# Side-chain swaps in a minibinder against a DUF1778 domain-containing protein

Target, a DUF1778 domain-containing protein from Pseudomonadota: MTTVNFTGSVDRELLKRAKVIAAKADTSINALFNAELRYLVETFEAAEASGNQNFRALLDFSLGRIDDHTTMNALAIDSEEDLFLLMAAAHLPMPRLPEAMTQEMADSLNALAS

Starting minibinder: PTKEELIEALEKILREGFKEYQKPFRILKRKGVPREVIREMIKMDFEFILEIAIEVLGITEEEVDEVVDKIIDDIQ

Co-folded model of the target and the binder:
């Protein structure tokens, strides 16, 4: 097993609580951190592998690369409602905000700061 | 401008931007998707705008959530 050092900032109270947990579990902060990081990585990779094709289609739709019709065909669904439910389940934003509108809104907000 | 005036301006700007893009969220609301999920999706759609509101105008995350909740309440 090859390890490397990692340096970061952690919430003080969270670290204090984590030290108590590590002591109660007869382990170290380092071991606890690596176990949780491994779980996070392995969970993400498993989810990506199992739904990679569908997630890619949803992501392409969210990014505006393909339209709703193309997306529905790729997912083999014929319901726009199911598409929106899948987007909600994937936690992906809808693609329909034009860039010009976003810039206009940003300009309006920034003008309030001056 | 006062914090309250900034929040009112944010609400007005978001409502105008949201006006043309309600359909997906109307459907999600009708289908019983939890408000918390709908709120987060809307916040992602306006992420850049809300980042300006928080970091430049000093509006809090709680205040943003309250504005977005008002908008969700008005979805027909």
């Amino acid at each position: 097993m090859t390890t490397v050092n990692f340096t970061g900032s952690v919430d003080r109270e969270l670290l204090k609580r984590a030290k108590v947990i590590a002591a109660k579990a007869d382990t170290s902060i380092n071991a606890l951190f690596n176990a949780e990081l491994r779980y996070l990585v392995e969970t993400f990779e498993a989810a990506e592998a199992s739904g990679n094709q569908n997630f890619r289609a949803l992501l392409d739709f969210s990014l505006g690369r393909i339209d709703d019709h193309t997306t529905m065909n790729a997912l083999a669904i014929d319901s726009e409602e199911d598409l929106f439910l899948l987007m909600a389940a994937a936690h992906l934003p809808m693609p329909r905000l034009p860039e010009a509108m976003t810039q206009e809104m940003a300009d309006s907000l920034n003008a309030l700061a001056s | 401008p006062t914090k309250e005036e900034l929040i009112e301006a944010l609400e007005k700007i978001l409502r105008e931007g949201f006006k043309e893009y309600q359909k997906p969220f109307r459907i999600l609301k009708r289908k019983g998707v939890p408000r918390e999920v709908i709120r987060e999706m809307i916040k992602m759609d306006f992420e850049f705008i809300l980042e300006i509101a928080i970091e430049v105008l000093g509006i809090t995350e709680e205040e943003v959530d309250e504005v977005v909740d008002k908008i969700i309440d008005d979805i027909q």

All structures and binding outcomes here were computed, and none was measured in an assay.

## L57F

The L57F swap left predicted affinity about level with the starting design, which remained the template. Binder Leu57, in helix 2, lay against target Leu109, Leu112 and Ala113. Phenylalanine kept these and reached Asn110, but binder Leu10 and Ile49 lost some packing, possibly cancelling the gain.

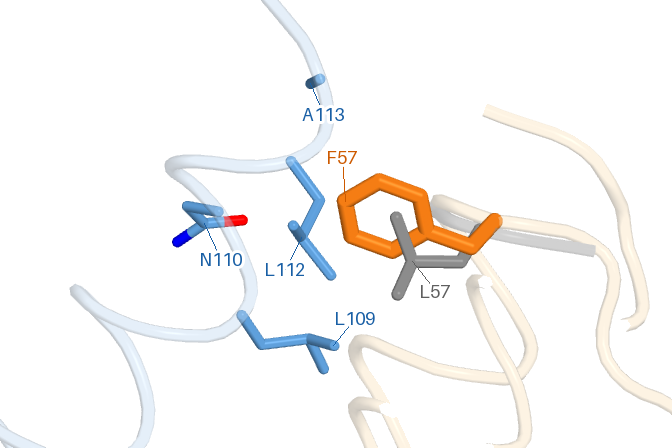
L57F beside target Leu109, Asn110, Leu112 and Ala113, with the old side chain gray, the new one orange and target residues blue. These views use one predicted model apiece and draw its polar contacts as dashes; the discussion ignores those that don't recur across predictions.

## G17I and M41G

Pairing G17I with M41G made a far poorer predicted binder, which could not be placed reliably on the target. In the template, Gly17 of helix 1 grazed target Met101 and Met105, while Met41 of helix 2 covered target Ala88. Isoleucine may have crowded the interface, or the new glycine may have cost packing and helix stability.

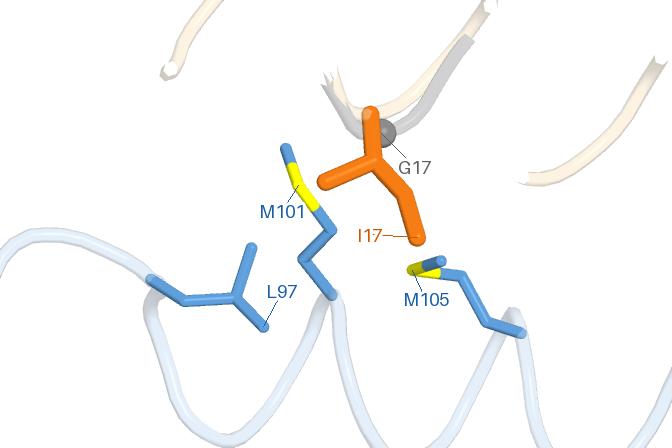
G17I overlaid on the template's pose, near target Leu97, Met101 and Met105.

## F48E

Predicted affinity rose with F48E, and this variant became the template. Binder Phe48, in helix 2, had rested on target Thr102, whereas glutamate only brushed Thr102 and Arg96. A more polar residue may have suited this edge of the interface, but no salt bridge appeared and the contacts did not explain the gain.

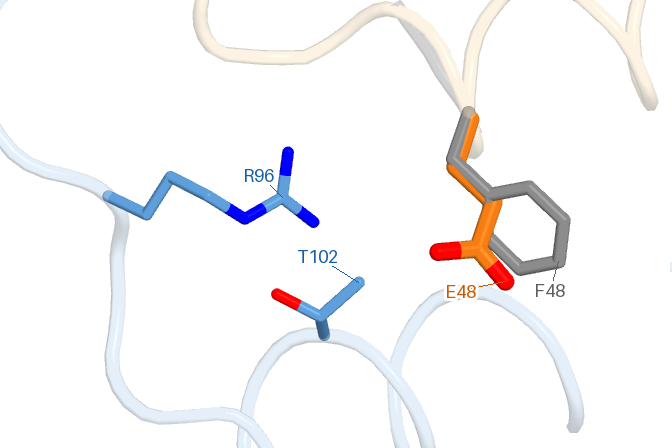
F48E with target Arg96 and Thr102.

## I52L

The I52L variant ranked about the same and was not kept. Both isomers reached from helix 2 to target Ala106 and Leu109. Packing shifted around them with no net benefit: binder Ala53 and Val56 gained contacts, while Leu6, Leu10 and Ile49 lost some.

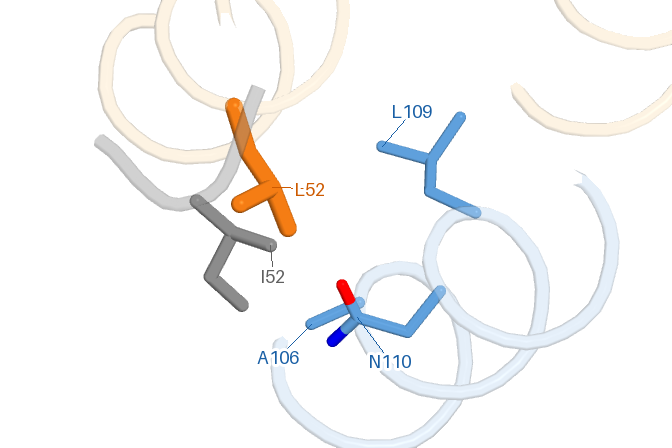
I52L with target Ala106, Leu109 and Asn110.

## R30E

R30E made little difference to predicted affinity, so the template stayed. Binder Arg30, in helix 1, had formed a salt bridge with target Glu81, and glutamate found no lasting partner. That bridge seemed dispensable, perhaps because binder Lys31 also paired with Glu81.

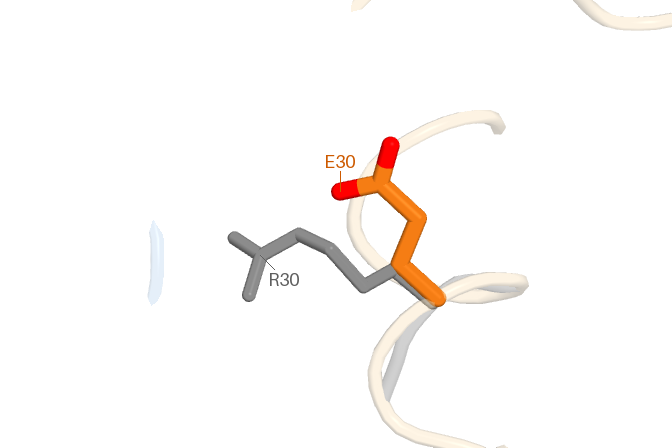
R30E, with no target residue near enough to draw.

## G17L and L28D

With G17L and L28D, the design was far less likely to bind, by the model, and had no dependable bound arrangement. Binder Leu28, in helix 1, had sat on target Phe84, Leu85 and Ala88, a nonpolar patch where burying aspartate would be costly. Binder position 17 also gained bulk again, so either swap could have been responsible.

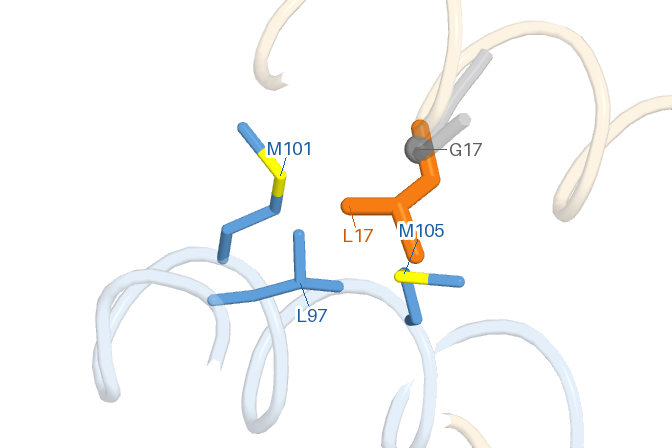
G17L overlaid on the template's pose, near target Leu97, Met101 and Met105.

## P1Q and I52Y

Predicted affinity fell sharply with P1Q and I52Y. At the binder's N-terminus, glutamine skimmed target Leu112 just as proline had. Binder Tyr52 kept target Leu109 and hydrogen-bonded to Asn110 but left Ala106, and binder Ile49 and Leu57 lost some packing. The ring may have been too large for this spot, although it was never tried alone.

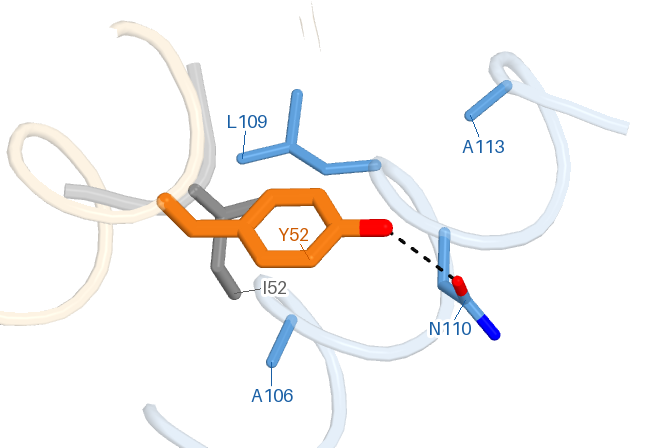
I52Y with target Ala106, Leu109, Asn110 and Ala113.

## Y21L and I27V

Together, Y21L and I27V gave a better predicted binder, which became the template. In helix 1, Tyr21 had touched target Leu97, Pro98 and Met101. Leucine kept only Leu97, while binder Glu20 settled against Leu97 and Met101. Binder Val27 held target Glu81 and Phe84 as isoleucine had, though binder Lys31 and Ile49 lost some packing. Smaller side chains may have let the helix seat differently, but neither swap could be credited alone.

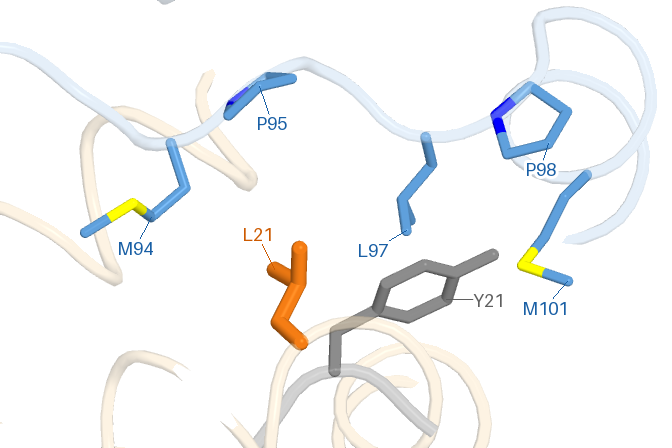
Y21L with target Met94, Pro95, Leu97, Pro98 and Met101.

## L21Y and D45N

The variant carrying L21Y and D45N ranked better, and both swaps entered the template. The restored Tyr21 kept leucine's contact with target Leu97, added Met94, and hydrogen-bonded to the backbone of Pro95 and Leu97, which it had not done in the starting design. In helix 2, Asn45 retained aspartate's packing against target Pro93 and Met94 and its hydrogen bond to the Met94 backbone.

Loops often leave backbone groups free to pair with polar side chains. The gain may have come from tyrosine's new bonds, from removing a partly buried charge at binder position 45, or from both.

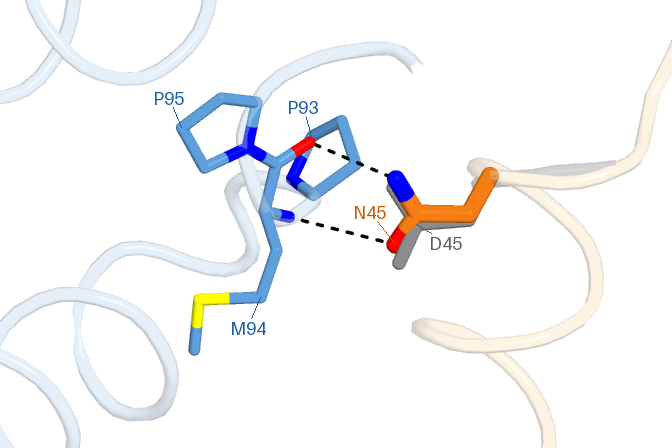
D45N with target Pro93, Met94 and Pro95.

## L14K and E61D

L14K plus E61D produced a poorer predicted binder and was dropped. Binder Leu14, in helix 1, had lightly touched target Met105, whereas lysine made no persistent contact. Position 61, in helix 3, stayed off the target, and binder Val33 gained target Ala88. These small changes did not explain the decline, which may have reflected a less stable binder fold.

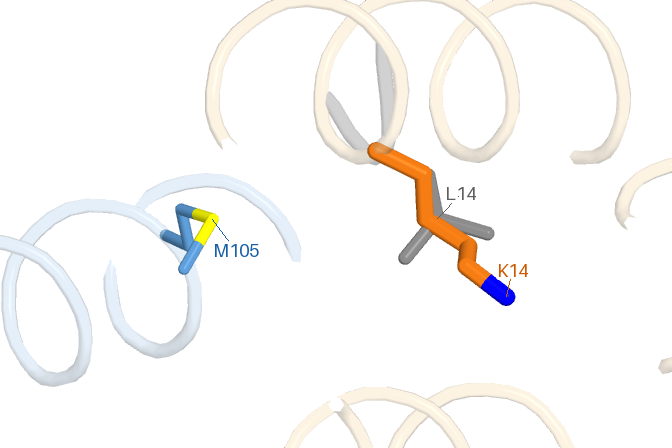
L14K with target Met105.

## V27I and R30K

Combining V27I with R30K left the ranking essentially unchanged, and the template stood. Binder Ile27 met target Glu81 and Phe84 as valine had. Binder Lys30 lost arginine's salt bridge to Glu81, while neighbouring Lys31 gained packing there, again suggesting that the bridge from position 30 was optional.

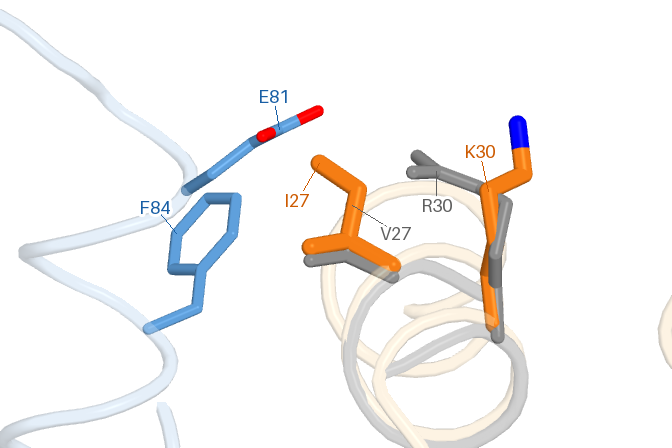
V27I and R30K with target Glu81 and Phe84.

## E48Y

After E48Y, the design was about as likely to bind, by the model, and the template kept Glu48. Tyrosine exchanged a glancing contact with target Thr102 for packing against Ala106. Since a ring was tolerated here, the earlier gain from F48E was probably not just a matter of size.

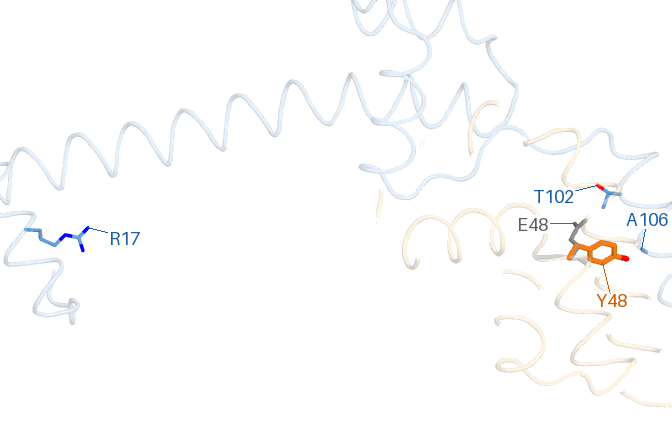
E48Y with target Arg17, Thr102 and Ala106.

## N45R

The N45R variant ranked far worse. Arginine gave up asparagine's contact with target Pro93 and its hydrogen bond to the Met94 backbone, instead reaching Leu97 and bonding to the Pro95 backbone. Binder Glu20 lost its packing, and binder Tyr21 shifted from target Met94 toward Pro98 and Met101. The long, charged side chain apparently disturbed the fit along the target loop.

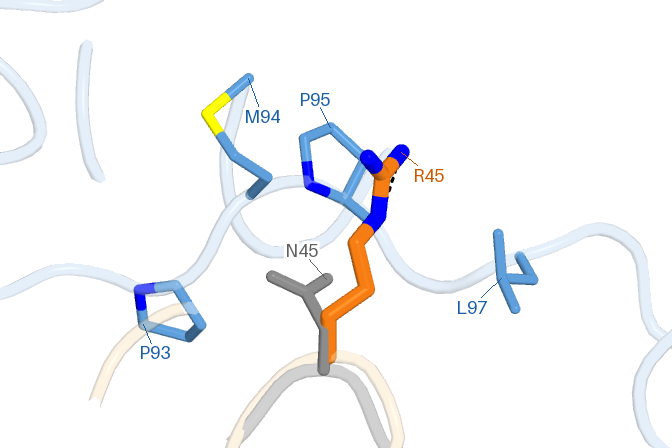
N45R with target Pro93, Met94, Pro95 and Leu97.

## I49V

Predicted affinity held roughly steady with I49V, which was not adopted. Binder Ile49, in helix 2, lay against target Met105, Ala106 and Leu109. The shorter valine lost Ala106 but kept the larger hydrophobic partners, which appeared to be enough.

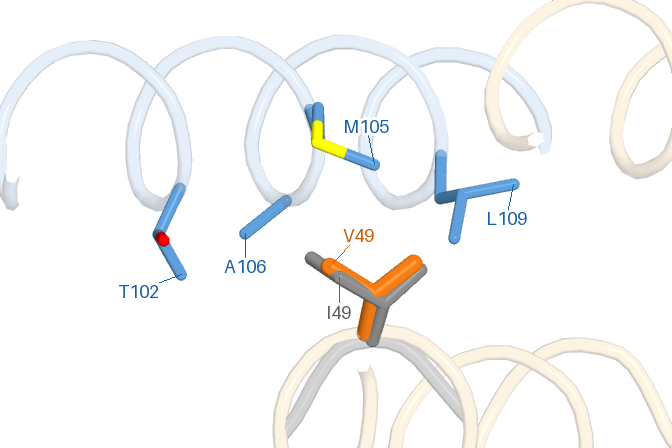
I49V with target Thr102, Met105, Ala106 and Leu109.

## I49M

I49M ranked alongside the template and did not replace it. Flexible methionine kept isoleucine's partners and extended to target Thr102, while binder Leu57 lost target Leu109. The extra reach brought no evident benefit.

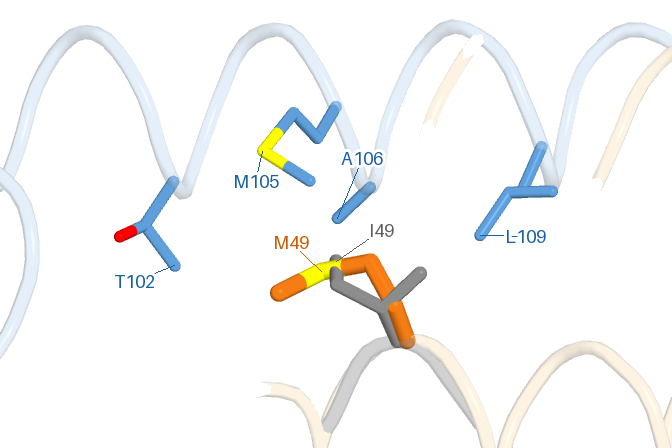
I49M with target Thr102, Met105, Ala106 and Leu109.

## E47Q and I49L

E47Q with I49L gave a comparable predicted binder, and neither swap was kept. Binder position 47, in helix 2, had no stable target contact before or after. Leu49 covered target Met105, Ala106 and Leu109 like isoleucine, though binder Leu57 again lost Leu109. Exact shape seemed to matter little among the nonpolar residues tried at position 49.

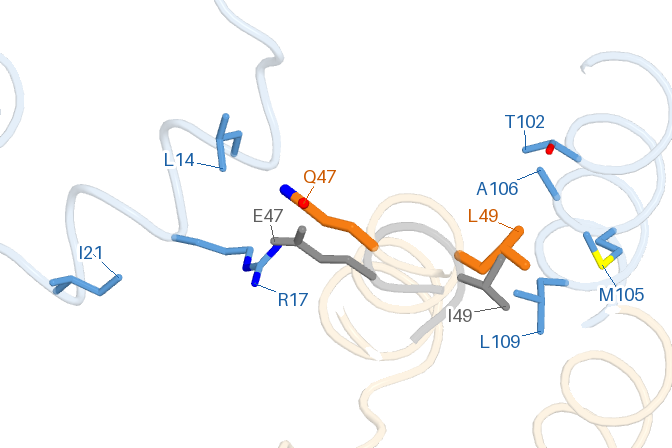
I49L and E47Q with target Leu14, Arg17, Ile21, Thr102, Met105, Ala106 and Leu109.

## The design with I27V, D45N and F48E

The best design overall carried I27V, D45N and F48E, with Tyr21 restored. It was a far better predicted binder than the start, and its interface was modelled with confidence.

Final sequence: PTKEELIEALEKILREGFKEYQKPFRVLKRKGVPREVIREMIKMNFEEILEIAIEVLGITEEEVDEVVDKIIDDIQ

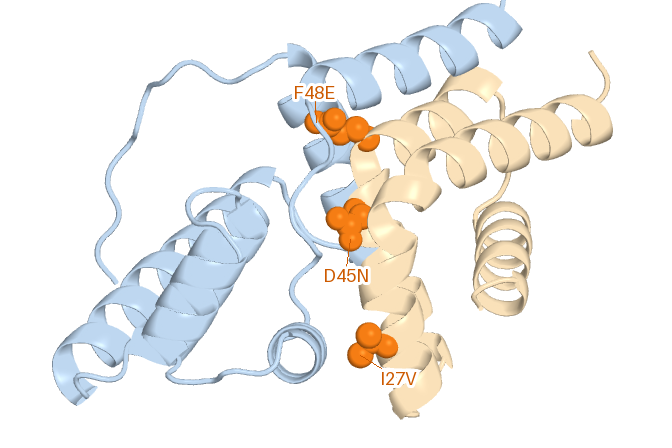
The whole complex, with the target pale blue, the binder pale orange and the I27V, D45N and F48E side chains as orange spheres.

The predictions favored nonpolar side chains against the target's helices. Binder Pro24, Val27, Leu28 and Met41 covered the patch formed by target Phe84, Leu85 and Ala88. Binder Leu6, Leu10, Ile13, Phe46, Ile49, Ile52 and Leu57 lined the target face from Met105 to Ala113. Position 49 accepted isoleucine, valine, leucine or methionine, and position 52 accepted isoleucine or leucine.

Along the target loop from Pro93 to Leu97, the favored pairing was binder Tyr21 and Asn45, neutral side chains that combined packing with hydrogen bonds to the backbone. At the edges, binder Lys23 and Lys31 paired with target Glu80 and Glu81, respectively. Binder position 30 tolerated either charge, and position 48 did about equally well with glutamate or tyrosine.

The predictions argued most directly against arginine at binder position 45. Bulk at 17, aspartate at 28, glycine at 41, tyrosine at 52 and, less severely, lysine at 14 also looked worth avoiding, although each was tried only alongside another swap.